The target is a DUF5678 domain-containing protein from Clostridium.

Target sequence: MLWNEVRKTYPNKWIVFDSLKQHEEDNKLIIEDVAIIEVFDDINDAFKCYRMLHRKDKTRELSFGNTKEELLVYENERIGLIR

Starting minibinder: SLSFFPRSLTSKLPPEVARLFREAYSEYGAVFDFDEEEGDGEAARLLRRAEASLSTIFSLIQKDVVSDEDKERIRESAREAIEAIRELRRLRAQ

The two are predicted to dock like this:
């Protein structure tokens, strides 16, 4: 589901999602297309869901974000530094 | 890892507070990847303390208005999370 469509369908919500399509720009990750896993009103519920799902399968590229944002932008302070 | 920090989480924060929050989130991400959830040991308690501190920060940043008092609570909670996580990492390095 494209990000603009997600925002129309679930206005002002916290979502947990898989990123289906994204690009990098100037050390930022910009989300374009997502598979929605679950929708929440409260960030703590979204983060708890995200944490639980990641612990079950560490290979999933999960993220969380708010649909009030015109663009989902993620910072990578140290590009290429992965632990 | 800092790979998945949403920029919107710090949009209402002074740069100093935003930096502490990003540091707390990064420290948690490093432990999160290595965490074993089972047990009642000191490591599990430190992890839960860090998670409670982060939960406090999340509750405050999602408010429509983040007051000066809220910003100080975020600063304190970020320092508490960082401290708990660093202690947890020291225990695991033994």
């Amino acid at each position: 589901m494209l990000w603009n469509e997600v925002r129309k369908t679930y206005p002002n919500k916290w979502i947990v999602f898989d990123s289906l399509k994204q690009h990098e720009e100037d050390n930022k990750l910009i989300i374009e297309d997502v598979a929605i896993i679950e929708v929440f009103d409260d960030i703590n519920d979204a983060f708890k869901c995200y944490r639980m799902l990641h612990r079950k399968d560490k290979t999933r590229e999960l993220s969380f974000g708010n649909t009030k944002e015109e663009l989902l932008v993620y910072e990578n302070e140290r590009i290429g530094l992965i632990r | 890892s800092l790979s998945f920090f949403p920029r919107s989480l710090t949009s209402k924060l002074p740069p100093e507070v935003a930096r502490l929050f990003r540091e707390a989130y990064s420290e948690y991400g490093a432990v999160f990847d290595f965490d074993e959830e089972e047990g009642d040991g000191e490591a599990a308690r430190l992890l839960r303390r860090a998670e409670a501190s982060l939960s406090t920060i999340f509750s405050l940043i999602q408010k429509d208005v983040v007051s000066d008092e809220d910003k100080e609570r975020i600063r304190e909670s970020a320092r508490e999370a960082i401290e708990a996580i660093r202690e947890l990492r020291r225990l695991r390095a033994q």

Every structure and binding effect here is a model's prediction, and none is an experimental measurement.

Our first candidate is Y28F/E51W/I61P. In the starting binder, our working design for now, Y28 lies against target F47 and R51 and hydrogen-bonds to R55. Binder E51 forms salt bridges with both arginines, and I61 grazes target I43. The predicted change in binding is a large decrease. The binder shifts, W51 meets target F47 and R51, and F28 and P61 make no lasting contact. Losing polar partners for the arginines may hurt, as may a proline inside the binder's second helix.

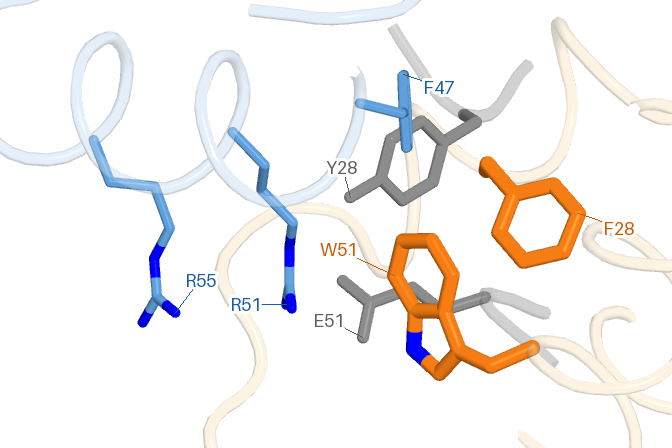
E51W and Y28F beside target F47, R51 and R55, with old side chains gray, new ones orange and target residues blue. In every panel, a dashed line is a polar contact in that particular model; the description keeps to bonds found in a majority of the models.

Next comes F4R/R22Y/Y28N. Binder F4, in the N-terminal loop, rests on target L29 and Y74, R22 brushes target E75, and Y28 sits as before. When these mutations enter the working design, predicted binding is greatly weakened. In a shifted pose, R4 hydrogen-bonds to target Y50 and H54, Y22 only skims the surface, and N28 loses touch. Removing rings from hydrophobic patches probably costs more than the new bonds repay.

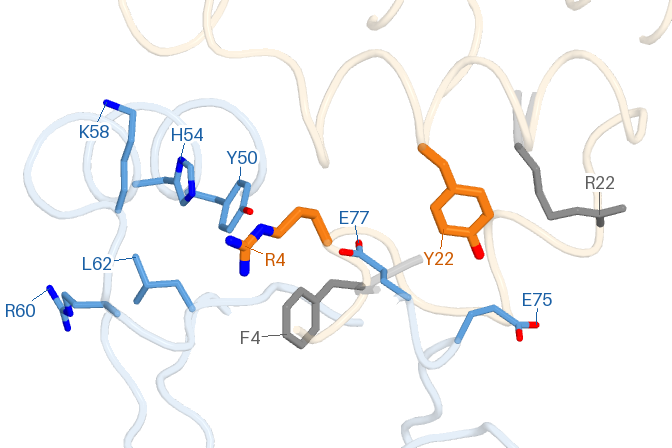
F4R and R22Y, with target residues including Y50, H54, E75 and E77.

Now take P6D/F58R/R89S. Binder P6 touches target F64 and Y74, F58 covers target I43 and F47, and R89 has no regular partner. Carrying these mutations, the binder is predicted to bind about as well as the working design, which we keep. The pose shifts, and D6 contacts target L72 and Y74, near the like-charged E69. R58 still lies on target I43 and F47 and hydrogen-bonds to N44, so arginine's long stem may partly substitute for the ring.

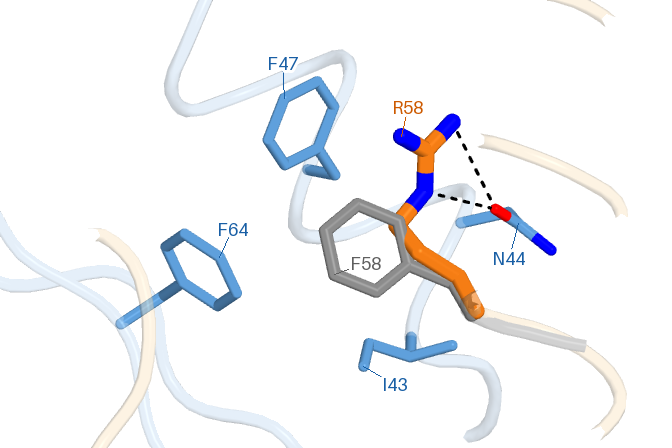
F58R beside target I43, N44, F47 and F64.

L47K/F58M/R89E changes the same F58 and R89, along with binder L47, which lightly touches target R55. The prediction is a steep drop in binding. M58 still reaches target I43 and F47, but K47 puts a positive charge beside target R55, and the binder moves, losing its backbone bond from F5 to target E75. Repulsion and a more flexible residue at 58 are both plausible causes.

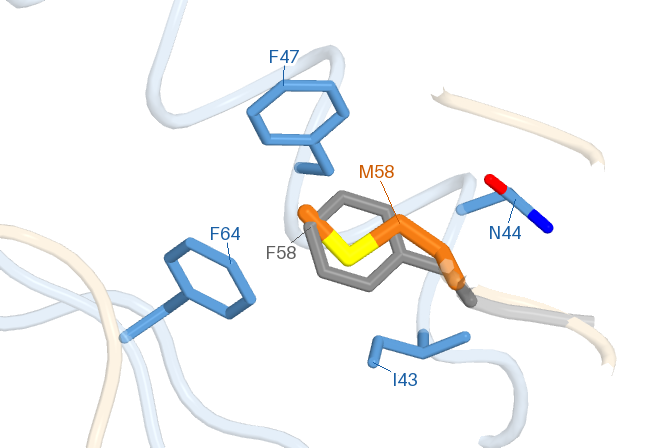
F58M beside target I43, N44, F47 and F64.

In P6I/E37Y/E51W, we replace the proline that meets target F64 and Y74, and two glutamates that pair with target R55. With these introduced, modelled binding is weakened. I6 keeps the proline's partners, Y37 just reaches target R51, and W51 lies on target F47 and K48 as the pose shifts. Aromatic rings seem a poor exchange for acids facing this basic helix.

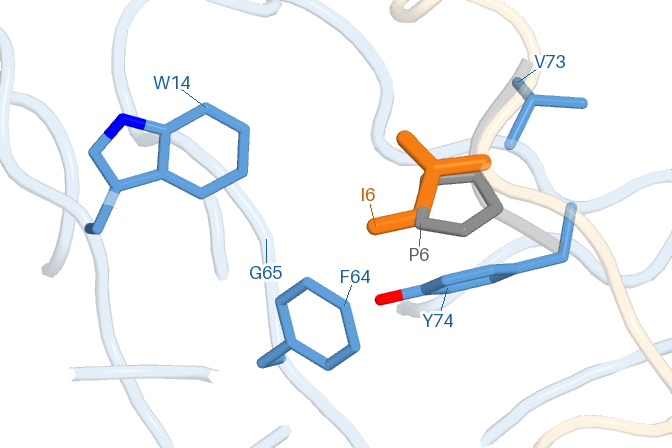
P6I beside target W14, F64, G65, V73 and Y74.

F4Y/P6E stays within the binder's N-terminal loop, where F4 contacts target L29 and Y74, and P6 contacts F64 and Y74. This binder forms an interaction predicted to be stronger than the working design's, and takes its place. Y4 keeps the old partners and adds target N76, while E6 lies along target L72 and Y74. Binder S3 gains a backbone hydrogen bond with target E77. The loop may now fit better along the target's strand, though we cannot credit either mutation alone.

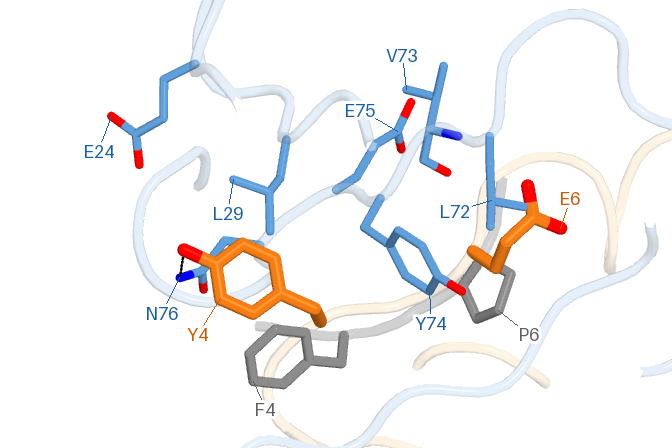
F4Y and P6E, with target residues including L29, L72, Y74 and N76.

From that design we try F5Q/E51L. Binder F5 pairs its backbone with target E75, and E51 touches target R51 and bridges to R55. The computed effect is a decrease in binding. Q5 moves to target G65, N66 and E69, and binder Y4 leaves L29 and Y74. L51 still touches target R51 but cannot form a salt bridge. The displaced loop is a likely contributor, suggesting that a side chain can matter even when its residue binds through the backbone.

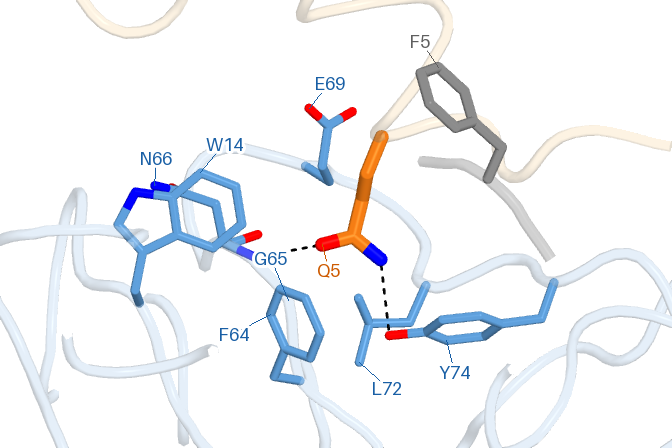
F5Q, with the old binder laid onto the new pose, near target F64, G65, N66 and E69.

Consider E36W/I61A. Binder E36, in the loop after the first helix, forms a salt bridge with target R55, and I61 is at the edge of target I43. When we add these mutations, predicted binding weakens. Neither new residue holds a contact, and binder Q62 loses its bond to the backbone of target I43, although it gains one to W14. The missing salt bridge may explain it, or I61 may have been supporting its neighbor.

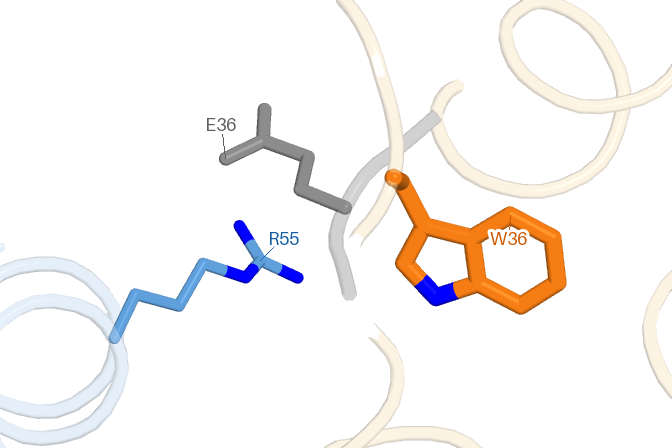
E36W beside target R55.

F5L/Y28W alters the backbone partner of target E75 and the tyrosine that contacts target F47, R51 and R55. Carrying both, the binder is expected to bind far more weakly. W28 stays on target F47 and R51 without the hydrogen bond to R55. L5 settles on target Y74, and the backbone bonds to target E75 and E77 disappear. Both replacements of F5 have accompanied a displaced loop, so the phenylalanine may help position it.

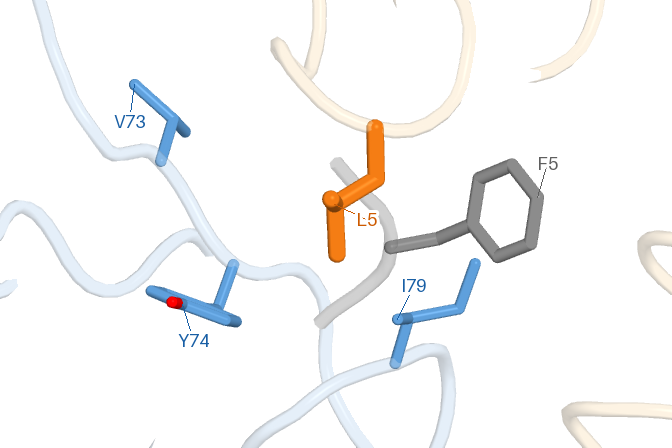
F5L, with the old binder laid onto the new pose, near target V73, Y74 and I79.

Then we have E36Q/F58T/Q62F. Binder E36 pairs with target R55, F58 covers target I43 and F47, and Q62 hydrogen-bonds to target D42 and the backbone of I43. The predicted result is a large loss of binding. The binder adopts a different pose, with Q36 disengaged, T58 on target W14 and I43, and F62 among target W14, N66, K68 and E69. A short threonine and a ring unable to make glutamine's hydrogen bonds probably leave the second helix without its anchors.

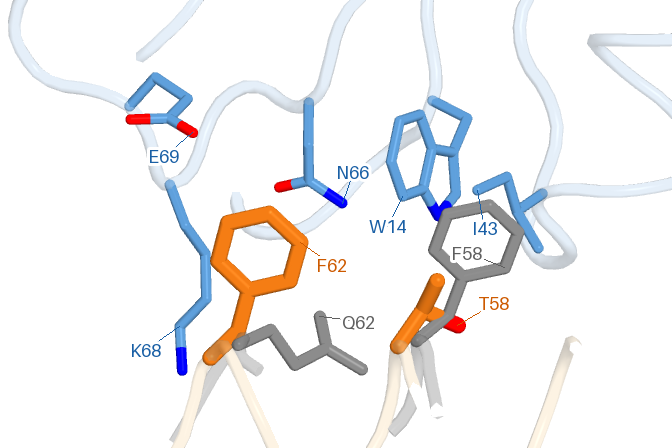
Q62F and F58T, with the old binder laid onto the new pose, near target W14, I43, N66, K68 and E69.

Y25R/L54A involves both of those helices. Binder Y25 now only grazes target F64, while L54 sits against target F47. With this pair introduced, predicted binding is severely weakened. The model cannot place the binder reliably, so we have no new contacts to interpret. One possibility is that adding a charge and shrinking a leucine spoils the hydrophobic surface facing these phenylalanines.

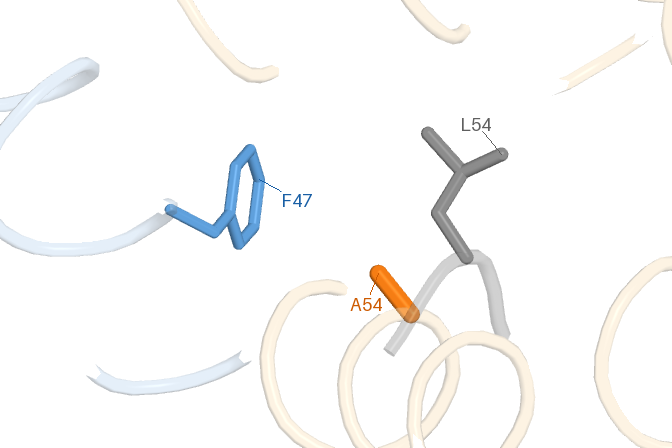
L54A beside target F47.

Turn to E6K/R22M/S55Y. Binder E6 lies on target L72 and Y74, R22 forms salt bridges with target E75 and E77, and S55 hydrogen-bonds to target N44. The resulting interaction is predicted to be much weaker than the working design's. K6 contacts target G65, E69 and Y74, and neighboring binder R7 loses its backbone bond to target V73. M22 cannot replace the salt bridges. Y55 touches more of the target and hydrogen-bonds to its R51, but that apparently fails to offset the losses along the strand.

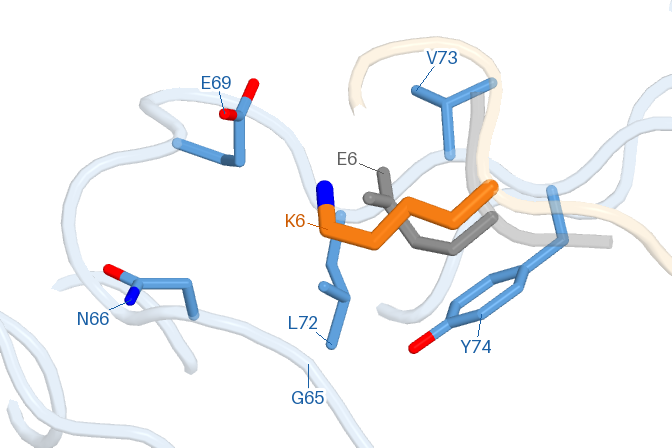
E6K, with target residues including G65, E69, L72, V73 and Y74.

Our next candidate is S1V/S55N/F58I. Binder S1 pairs its backbone with target L62, S55 bonds to target N44, and F58 covers target I43 and F47. The computed change in binding is a sharp decrease. V1 loses the backbone bond, and N55 trades target N44 for R51. I58 keeps the same partners, but a branched side chain may cover them less well. The lost polar contacts could matter just as much.

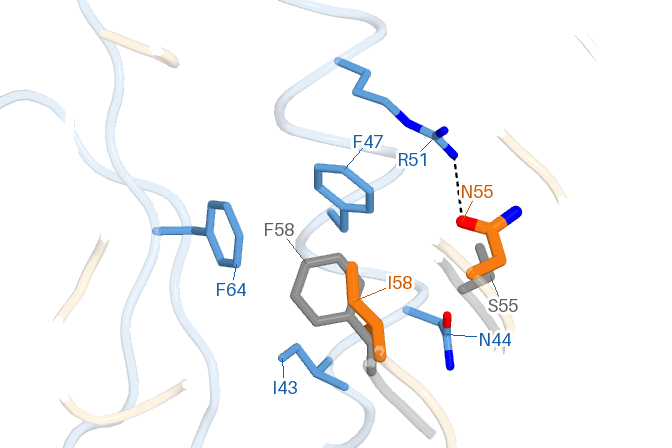
F58I and S55N beside target I43, N44, F47, R51 and F64.

In Y4N/S26Y/S59R, the outgoing Y4 touches target L29, Y74 and N76, S26 has no stable contact, and S59 hydrogen-bonds to target N44. When these go in, predicted binding is essentially unchanged, and the working design stays. N4 retains only target Y74, and R59 hardly reaches N44. Y26, however, meets target E77 and I82 and bonds to the backbone of E75. Gains there may balance the losses, so a ring at position 4 does not appear indispensable.

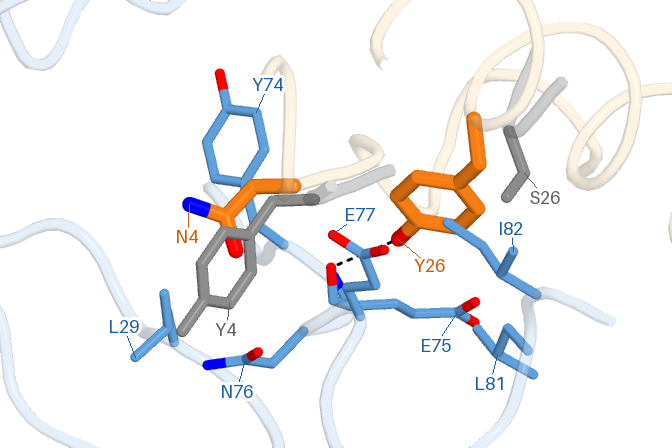
Y4N and S26Y, with target residues including L29, Y74, E75, E77 and I82.

L47A/E51Q removes a glancing contact with target R55 and the glutamate that bridges to it. This binder's modelled interaction roughly matches that of the working design, so we leave the mutations behind. A47 touches nothing consistently, while Q51 and binder Y28 both hydrogen-bond to target R51. Position 51 may therefore manage without a charge if it stays polar, which fits the poorer predictions for candidates with leucine or tryptophan there.

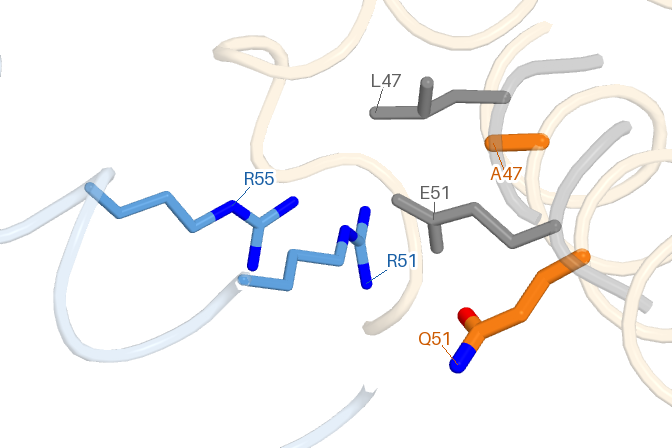
E51Q and L47A beside target R51 and R55.

S1Q/Y4F changes the backbone partner of target L62 and restores phenylalanine where Y4 contacts target L29, Y74 and N76. The prediction is a decrease in binding. The pose shifts, Q1 brushes target Y50 and L81, and F4 lies on target Y74 and E75. The loop's backbone bonds to target L62, E75 and E77 are gone. Since the candidate with N4 held up, the missing hydroxyl may not be the whole explanation, and S1Q could share the blame.

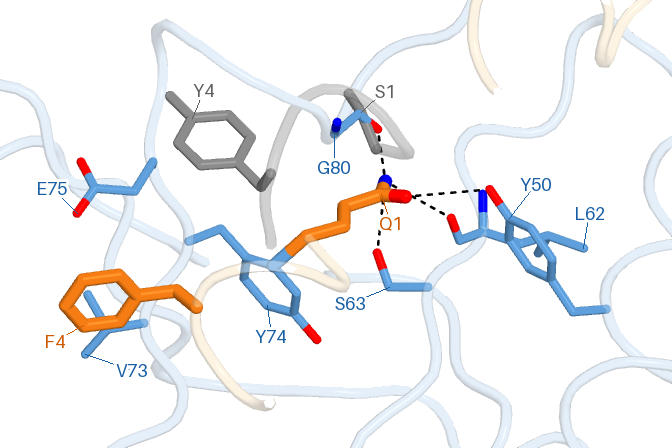
Y4F and S1Q, with the old binder laid onto the new pose, near target Y50, L62, Y74 and E75.

Y25W/S26A/E27D changes consecutive residues in the binder's first helix. Y25 skims target F64, and the other two have no regular target partners. Once these are introduced, predicted binding improves, and this becomes the working design. W25 spans target F47, Y50 and F64, while A26 and D27 remain out of contact. The larger ring probably fills this aromatic patch better, although it was not tested alone. Binder Y28 loses its bond to target R55, so that bond seems dispensable.

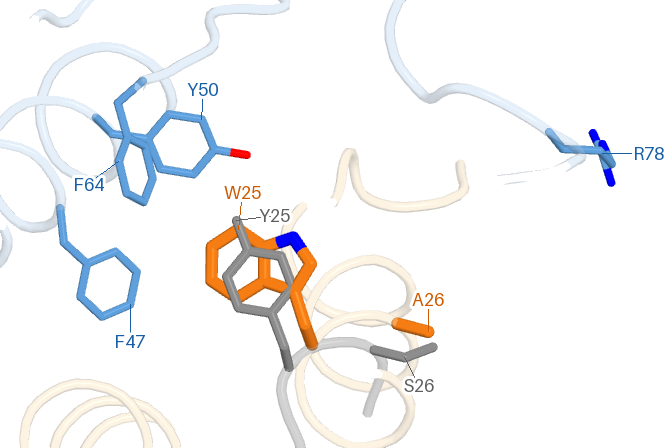
Y25W and S26A beside target F47, Y50, F64 and R78.

On that background we try R7F/F58I. Binder R7 lies along target V73 and E75 and pairs its backbone with V73, despite the like-charged target K28 nearby. F58 now contacts target I43, F47 and F64. Carrying these mutations, the binder is predicted to bind much more weakly. The pose shifts, F7 keeps only target E75, and I58 misses target F64. Any relief of repulsion seems outweighed by lost backbone pairing and thinner hydrophobic coverage.

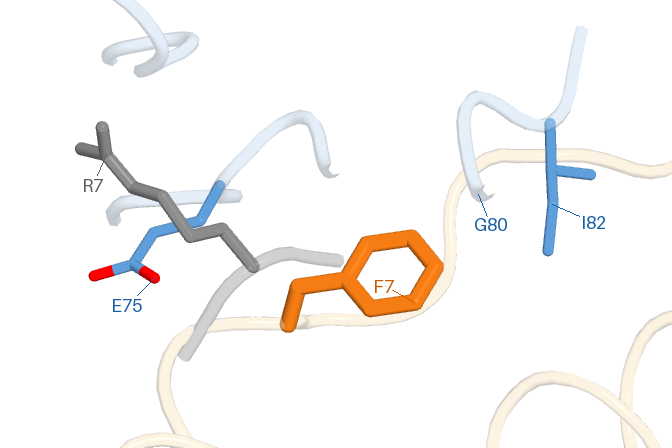
R7F, with the old binder laid onto the new pose, near target E75, G80 and I82.

The best design overall carries F4Y/P6E/Y25W/S26A/E27D. It is predicted to bind far better than the starting binder, with a confidently modelled interface.

Final sequence: SLSYFERSLTSKLPPEVARLFREAWADYGAVFDFDEEEGDGEAARLLRRAEASLSTIFSLIQKDVVSDEDKERIRESAREAIEAIRELRRLRAQ

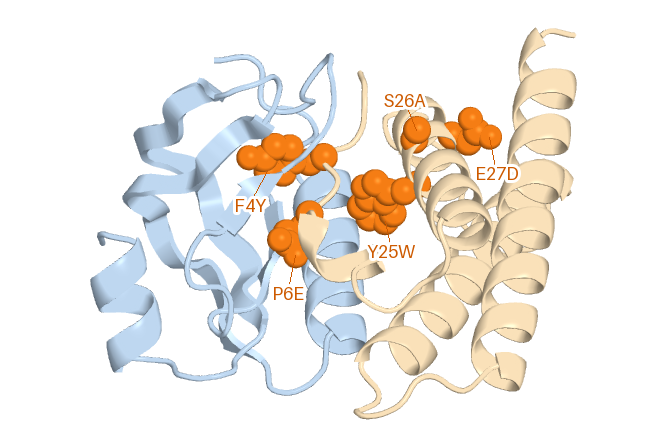
The final complex, with the target pale blue, the binder pale orange and side chains that differ from the start as orange spheres.

So what does this target want? The predictions favor broad hydrophobic coverage of its I43, F47, Y50 and F64, supplied by binder W25, Y28, F32, L54 and F58. Tryptophan suits position 25, and every candidate replacing Y28 fared badly. At 58, arginine was tolerated in one combination, whereas methionine, threonine and isoleucine all accompanied large predicted losses.

They also favor an N-terminal loop lying along the target's strand, with Y4 and E6 against target Y74, and F5 and R7 pairing their backbones with target E75 and V73. Around the edges, they favor acidic or polar partners for target R51, R55 and K58, including glutamate or glutamine at binder 51. Binder R22 complements target E75, and the hydrogen bonds of binder S55 and Q62 to target residues 42 to 44 look worth keeping.

The predictions argue against positive or hydrophobic replacements facing the target's arginines, against shrinking the central hydrophobic residues, and against disturbing the loop's backbone pairing. Because the mutations always came in groups, these remain inferences about individual positions.